The starting design was an 84-residue minibinder set against an HNH nuclease domain-containing protein from Gammaproteobacteria. All structures and binding outcomes described here were computed, and none was measured in an experiment.

Target sequence: MAIGTVDTKILWGRAGGRCSKPGCDEDLTSLVASGNYVVGEMAHVIGSKPTAARGTPEGGADTYDNLILLCPTHHTHIDKAPEGTYPVEMLHEWKRNHEAEISSAGKATKFENFDKLNIAVARLLASNKATFDAFGPKSEAAQSDPSSNAYLVWELRRIDKILPNNRKILNLIDANEELIEDMQTIRAIEKFRVHVESYEKHVYQRLDSYQLFPNESSEVFA

Starting binder sequence: MEVESVKQKNGYAIVRLSDGSVYAPLLNPKDDDDEEKEIEVEEVKDKGYIMIVVIKDPKGDKFVVILFKNNKVPFIIDMNDNSY

A model of the two together, with the target as the first chain:
């Protein structure tokens, strides 16, 4: 039984490429720069076999809902600890809380005025642009040697940097709606929102086409 | 390790390796042709844990396929995907 590509990407993306054990938060993609090592493990909450940790007669599914992203240390702990040490409900809570923390970045952040909000959004957009320029398909590294690690790095950065930054931008905007009065800015935001949703789907499951990054967004938040 | 063949079927790039391993990343989401078509392999680099395969689809568009030795979940990146 094998975990599918879509479930894998969703799990890694929603966990932000980090260990879901409370207090650990280890970056499971930090060694990819060497091109030799990806350390995160997709652990079954309900064991895949009846005899595995937290096993049931039916066995646990190989789908996103039954998987939690962990570092090797914590994966070993939950599988080898005495029965009952890490019950299903505890692991579901770890997964839920960790993924919520990743997805909620910026939701409580208030700014004094639009200029402060604009700077915060512009910094995140600049970070994504810099990441794309450094590692994307048109980067010098990727173009000069297509068989290098550049494309692996780009795929991982889409999952653990581009997508979370896009979510944070939208959360910052939504938390500060009252500061945004200019209709040109409002329209640019909504085009960006459409792009973010479309691009996320494309990253998880490659599409023939998707809504590209809108020029208006880079112009408004300059 | 060597790439034995790469064939397109129903939108998937079916990559077969010399050890019998098979990977099927989605190449063309809109293709439903169930007839197998040869896919040109431009470069193969075996890095031990990772194998990188540069391919060209029937339209001439280039893709980078990343295969993990102990994981059947391949990555595939369009070299012309120009957005973020």
């Amino acid at each position: 039984m094998a975990i599918g590509t879509v479930d894998t990407k969703i799990l890694w993306g929603r966990a932000g490429g980090r260990c879901s054990k409370p207090g650990c938060d280890e970056d499971l993609t930090s060694l990819v720069a060497s091109g030799n090592y990806v350390v995160g493990e997709m652990a079954h909450v309900i064991g895949s076999k009846p005899t595995a940790a937290r096993g049931t007669p039916e066995g646990g599914a190989d789908t996103y809902d039954n998987l939690i992203l962990l570092c090797p240390t914590h994966h070993t702990h939950i599988d080898k600890a005495p029965e009952g040490t890490y019950p299903v409900e505890m692991l579901h809570e770890w997964k839920r809380n960790h993924e919520a923390e990743i997805s909620s970045a910026g939701k409580a952040t208030k700014f004094e005025n639009f200029d402060k909000l604009n700077i915060a959004v512009a910094r995140l957009l600049a970070s994504n642009k810099a990441t794309f320029d450094a590692f994307g398909p048109k980067s010098e590294a990727a173009q000069s040697d297509p068989s290098s690690n550049a494309y692996l790095v780009w795929e991982l950065r889409r999952i653990d940097k581009i997508l979370p930054n896009n979510r944070k931008i939208l959360n910052l905007i939504d938390a500060n709606e009252e500061l945004i009065e200019d209709m040109q800015t409002i329209r640019a935001i909504e085009k960006f929102r459409v792009h973010v949703e479309s691009y996320e789907k494309h990253v998880y499951q490659r599409l023939d086409s998707y809504q590209l990054f809108p020029n208006e967004s880079s112009e408004v938040f300059a | 390790m060597e790439v034995e063949s790469v064939k397109q079927k129903n939108g998937y790039a079916i990559v077969r390796l010399s050890d019998g391993s098979v990977y099927a990343p989605l190449l063309n989401p809109k293709d439903d042709d169930d007839e197998e078509k040869e896919i040109e392999v431009e470069e193969v680099k075996d890095k031990g844990y990772i194998m990188i395969v540069v391919i060209k689809d029937p339209k001439g568009d280039k893709f980078v396929v990343i295969l993990f030795k102990n994981n059947k979940v391949p990555f595939i990146i369009d070299m012309n995907d120009n957005s973020y």

The binder laid strands 4 to 7 across the target. Its V64, I66, F68, F75 and I77 covered the target helix bearing Y151 and L152, while strands 4 and 5 met the target loop around S147. A binder loop running from L26 to K30 lay along target residues R206 to D208. The binder's tail placed D81 against target R158 and ended with Y84 beside target F132.

Each mutant was made from the running best, initially this design, and compared with it.

## Mutant 1: P74A

Binder P74, in strand 7, only grazed target T5. P74A was predicted to improve binding, and the mutant became the running best. A74 formed a backbone hydrogen bond to target T5, and binder F75 gained contact with that threonine while leaving target L152. Proline lacks a backbone NH, so alanine probably helped by restoring a hydrogen-bond donor to the strand.

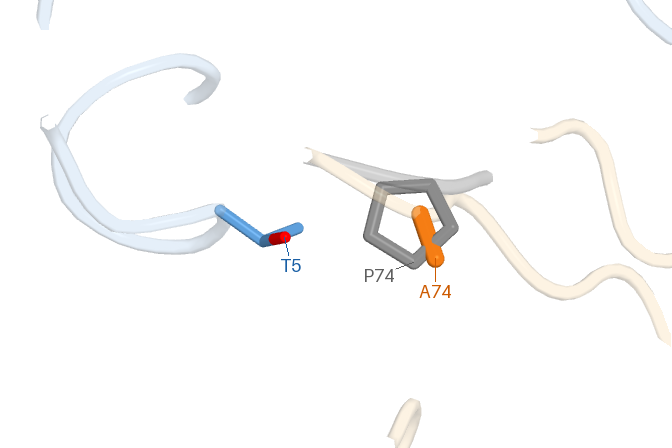
P74A beside target T5, with the old side chain gray, the new one orange and target residues blue. Each close-up shows one of several predicted models, with close polar atoms joined by dashes; some don't hold up in repeat predictions, and the text doesn't count them.

## Mutant 2: F75L

Binder F75, in strand 7, rested against target T5, K9 and E155. The prediction classed F75L as affinity-neutral, and it was not kept. Of those three partners, leucine retained only E155. A smaller hydrophobic side chain apparently sufficed, suggesting that the ring's extra reach added little.

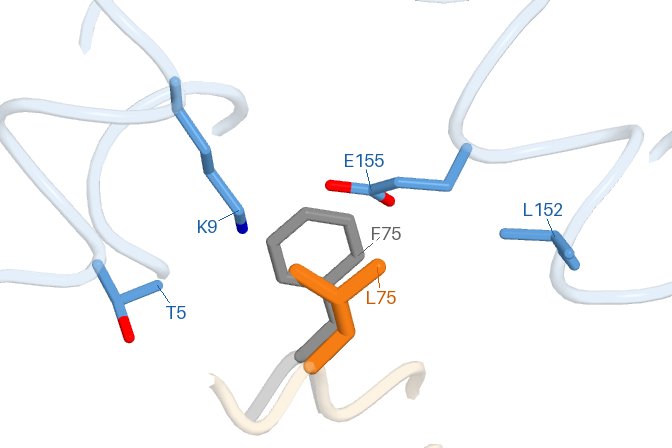
F75L with target T5, K9, L152 and E155.

## Mutant 3: Y84Q

Y84, the binder's terminal residue, nestled among target N128, K129, F132 and F213. Y84Q was expected to weaken binding greatly and was discarded. Glutamine reached only target F132, and binder D81 lost its hydrogen bond to target Y210. A flexible, polar side chain probably could not replace a broad ring against two phenylalanines.

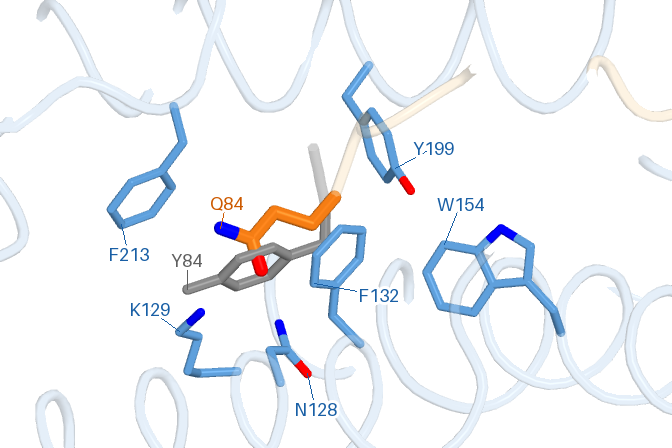
Y84Q among target N128, K129, F132 and F213.

## Mutant 4: N28D and S83F

In the binder's loops, N28 brushed target R206, while S83 touched target Y210 and L212 and hydrogen-bonded to target Y199 and F213. Binding was modelled for N28D with S83F, which together neither helped nor hurt and were not kept. D28 had no stable partner, whereas F83 settled against target F132, I162, H195, Y199 and F213. The added packing may have been offset by losses elsewhere, but the two substitutions' effects could not be separated.

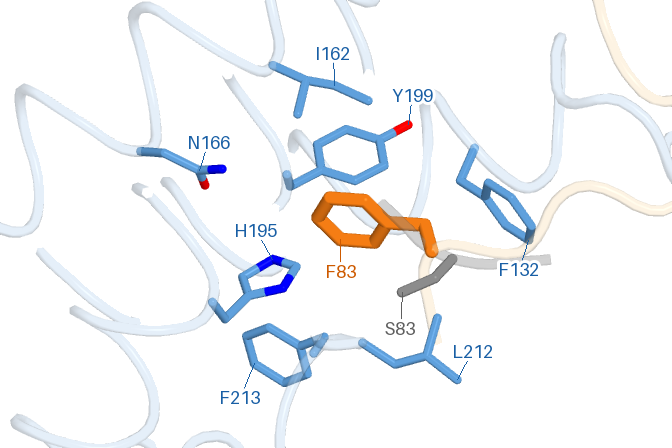
S83F with target F132, I162, H195, Y199 and F213.

## Mutant 5: K45Y and I66M

Binder K45, in strand 4, formed a salt bridge with target D145 and a hydrogen bond to target S147. Binder I66, in strand 6, lay on target Y151 and L152. Judged against the running best, K45Y with I66M conferred no clear change in predicted binding, so neither was retained. Y45 still touched the serine but lost both polar bonds, and M66 kept isoleucine's partners. The salt bridge seemed dispensable, unless methionine compensated for it.

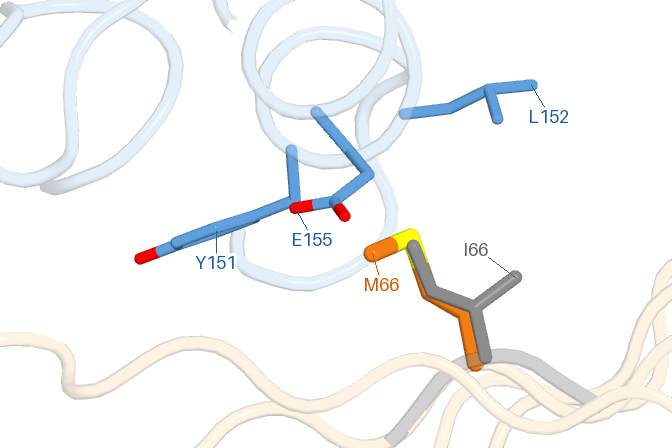
I66M with target Y151, L152 and E155.

## Mutant 6: Y84D

Y84D replaced the binder's terminal ring, which lay among target N128, K129, F132 and F213. With this substitution, predicted affinity fell sharply, and the mutant was dropped. It could not be placed reliably on the target, so its contacts were unknown. Like glutamine, aspartate lacks a ring, and its charge would probably be costly to bury here.

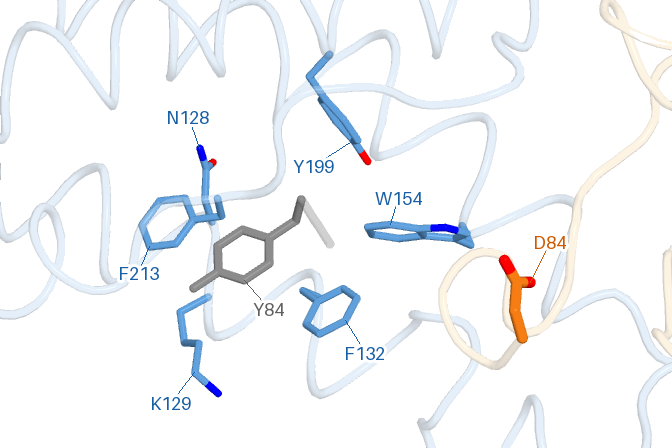
Y84D laid onto the earlier design's pose, near target N128, K129, F132 and F213.

## Mutant 7: N71H and D81L

Binder loop residue N71 skimmed target I3, while binder D81 formed a salt bridge with target R158 and hydrogen bonds to target H202 and Y210. Making N71H and D81L would, by prediction, compromise binding, and both were set aside. H71 remained peripheral, and L81 made only glancing contacts. Losing aspartate's polar network was the likelier cause, though neither substitution was tested alone.

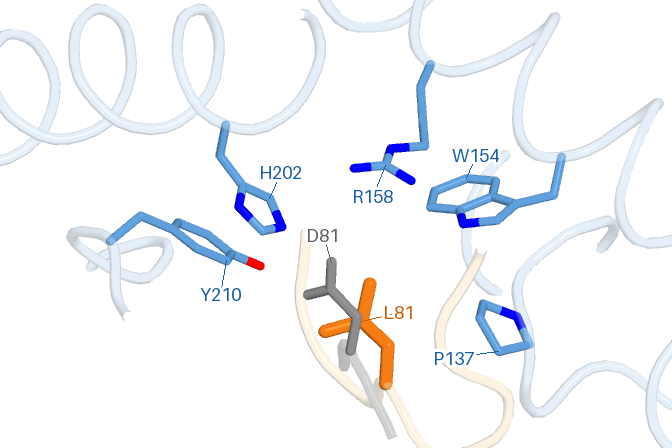
D81L with target P137, W154, R158, H202 and Y210.

## Mutant 8: F63P

Binder F63, in strand 6, made only light contact with target R206. F63P was computed to be strongly affinity-reducing and was rejected. No dependable bound arrangement emerged. So light a contact could hardly explain the loss, and proline more plausibly disturbed the binder's own sheet by removing both a backbone NH and a large hydrophobic side chain.

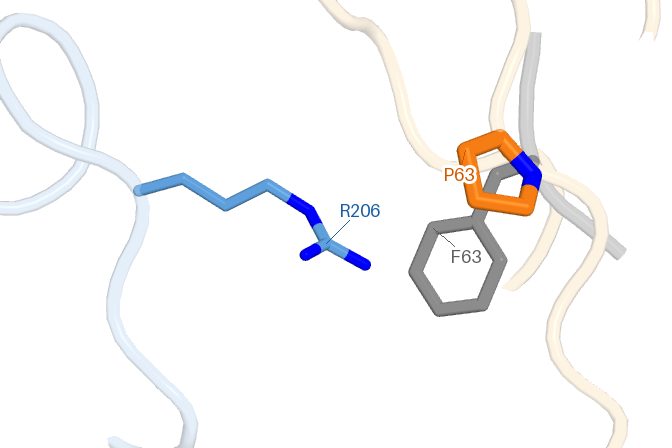
F63P beside target R206.

## Mutant 9: N82Q

N82, in the binder's tail, leaned on target K138. N82Q was expected to leave binding as it was, and the running best stood. Glutamine merely brushed target F132 and K138, suggesting that little depended on the exact reach of this amide.

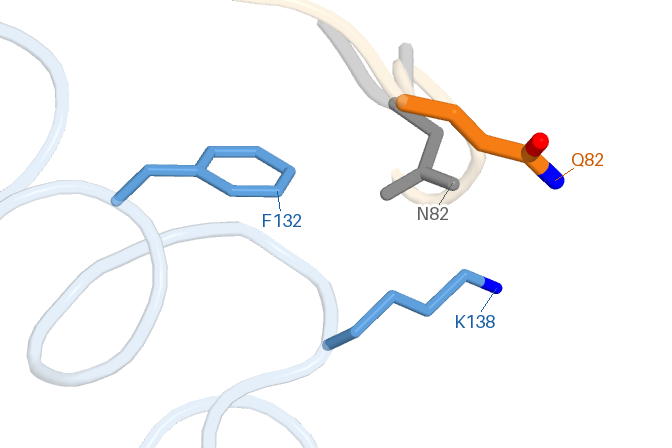
N82Q with target F132 and K138.

## Mutant 10: P29K

Binder loop residue P29 sat against target L207 and D208. Binding was modelled for P29K, which hurt it, so proline stayed. K29 and its binder neighbor K30 gained backbone hydrogen bonds to target D208, but the contact with target L207 disappeared. Proline's nonpolar ring and its restraint on the loop were probably worth more than the new bonds.

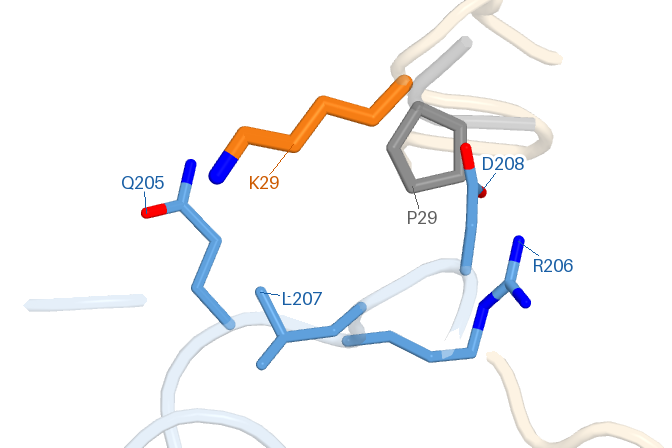
P29K alongside target Q205, R206, L207 and D208.

## Mutant 11: Y49L

Binder loop residue Y49 rested on target Y37. Compared with the running best, Y49L conferred essentially no change in predicted binding and was not adopted. Leucine found no lasting partner on the target, so this pairing of aromatic rings apparently contributed little.

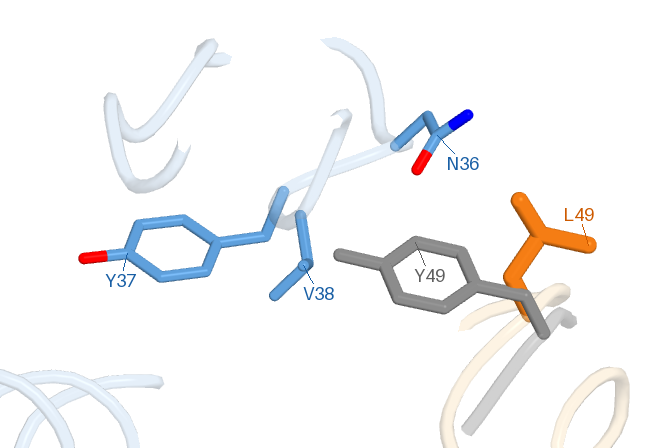
Y49L near target N36, Y37 and V38.

## Mutant 12: S83W

S83W enlarged the binder's tail serine, which contacted target Y199, Y210, L212 and F213. With the binder so modified, predicted affinity fell, and serine was retained. Tryptophan lay against target K129, F132 and F213, all partners of binder Y84. Phenylalanine had been tolerated here alongside N28D, so the bulkier indole may have crowded the terminal tyrosine's site.

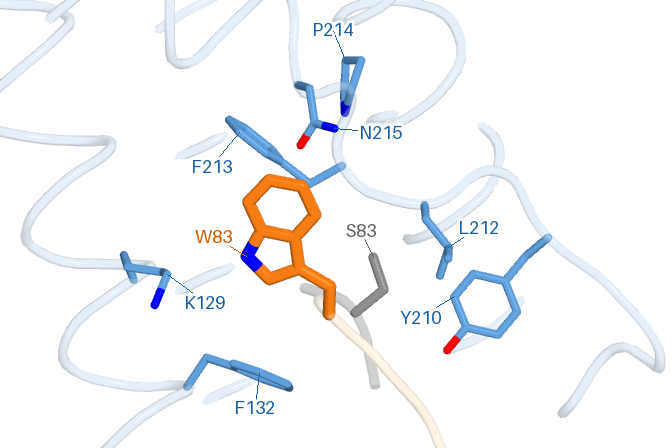
S83W with target K129, F132, Y210, L212 and F213.

## Mutant 13: N28S and I77V

Binder N28 lightly touched target R206, and binder I77, in strand 7, pressed on target Y151 and E155. If N28S and I77V were made, the prediction indicated, binding would probably improve. Both entered the running best. The new residues kept their predecessors' partners, while binder S83 gained a hydrogen bond to target Y210 and some packing was lost elsewhere. These contacts did not clearly explain the gain, and neither substitution could be credited alone.

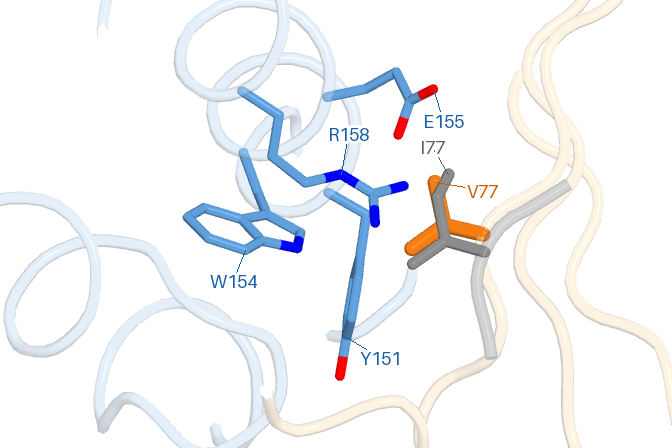
I77V with target Y151, W154, E155 and R158.

## Mutant 14: Y49K and N80K

Binder Y49 now touched target N36 and Y37, and N80, in the binder's tail, hydrogen-bonded to target K138. The prediction classed Y49K with N80K as affinity-neutral, and the pair was not carried forward. Neither lysine engaged the target consistently, which suggested that both original residues played minor roles.

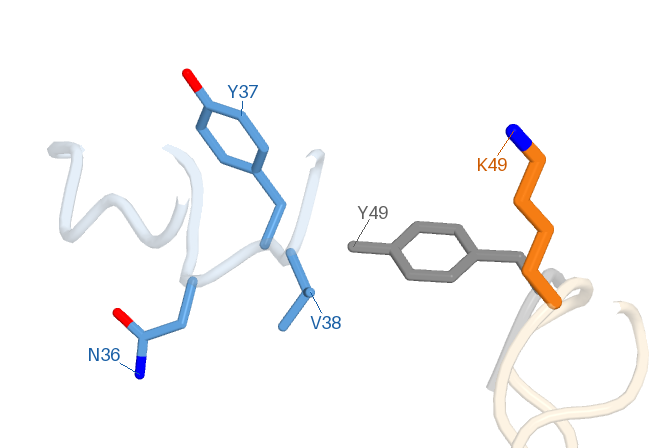
Y49K near target N36, Y37 and V38.

## Mutant 15: Y84F

Binder Y84 lay against target N128, K129 and F132, with a backbone hydrogen bond to target H195. Y84F was expected to leave binding about the same, so tyrosine stayed. Phenylalanine preserved all these contacts. Set beside the glutamine and aspartate mutants, this implied that the ring mattered and the hydroxyl was optional.

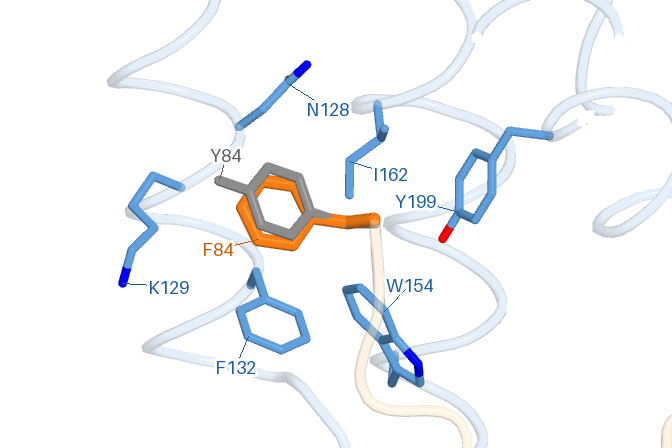
Y84F among target N128, K129, F132, W154, I162 and Y199.

## Mutant 16: F63D

In the running best, binder F63 rested on target R206. Binding was computed for F63D, which hurt it severely and was discarded. Aspartate made no persistent target contact despite the arginine's opposite charge, and binder K30 lost its salt bridge with target D208. Aspartate and proline both suit strands poorly, so F63 probably supported the binder's fold.

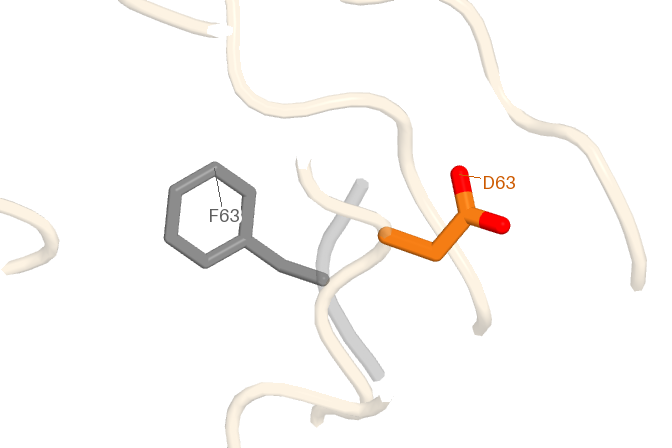
F63D with the old binder laid onto the new pose and no target residue close enough to draw.

## Mutant 17: K45R and F68I

Binder K45 bonded to target D145 and S147, while binder F68, in strand 6, covered target L152. Judged against the running best, K45R with F68I conferred diminished predicted binding, and neither was kept. Arginine reproduced lysine's contacts, but I68 scarcely reached the target leucine. Reduced hydrophobic coverage was the more plausible cause, although the pairing left that unproven.

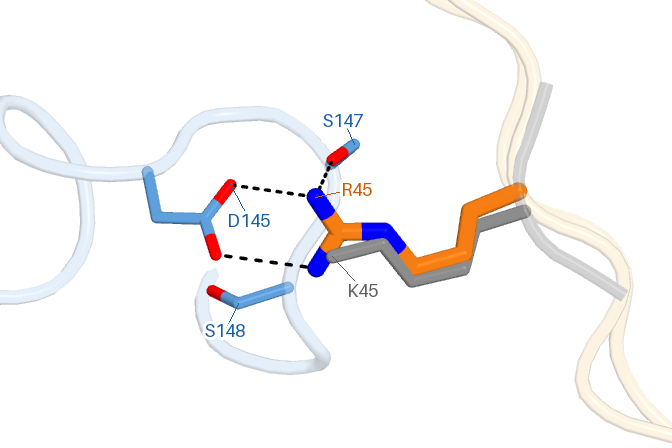
K45R with target D145, S147 and S148.

## Mutant 18: E42L

E42L altered a binder residue in strand 4 that had no regular contact with the target. Through this substitution, predicted affinity rose, and the mutant became the running best. Leucine did not engage the target either. Elsewhere, binder I66 regained target Y151, and binder L26 and K30 rearranged their contacts with the target loop. Leucine may have steadied the sheet, but the contacts offered no direct explanation.

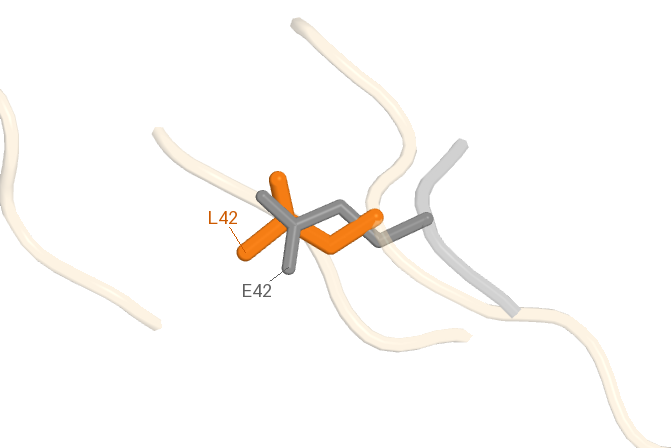
E42L, with no target residue close enough to draw.

## The design and its target

The overall best was mutant 18, which carried N28S, E42L, P74A and I77V. It ranked far above the starting design in predicted binding, and its interface was modelled with confidence.

Its sequence: MEVESVKQKNGYAIVRLSDGSVYAPLLSPKDDDDEEKEIEVLEVKDKGYIMIVVIKDPKGDKFVVILFKNNKVAFIVDMNDNSY

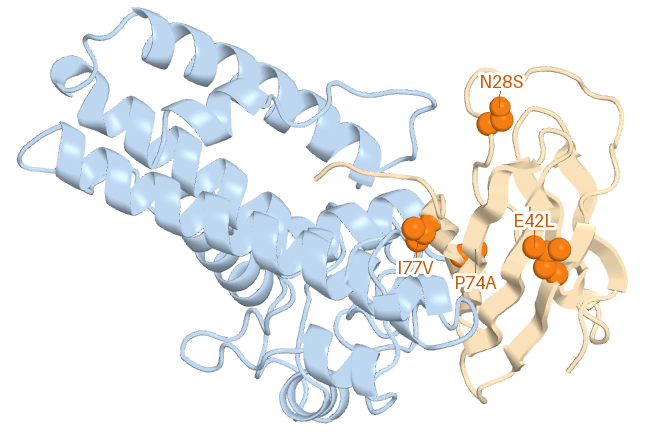
The whole final complex, with the target pale blue, the binder pale orange and side chains that differ from the start as orange spheres.

Against this target, the predictions favored an aromatic ring at binder position 84, either tyrosine or phenylalanine, beside target F132. They also appeared to favor aspartate at binder position 81, facing target R158, H202 and Y210, though that evidence came from a double mutant. Proline suited binder position 29, against target L207, whereas alanine, with its free backbone NH, suited binder position 74, beside target T5.

Across the binder's sheet, the predictions favored phenylalanine at 63 and leucine at 42, both perhaps for structural support. The best design kept a hydrophobic face over target Y151 and L152, including binder F68 and V77, each supported only by paired substitutions. Binder positions 49, 75, 80 and 82 tolerated the replacements tried. The choices to avoid in the binder, by prediction, were ringless polar side chains at 84, proline or aspartate at 63, tryptophan at 83, lysine at 29 and probably a nonpolar residue at 81.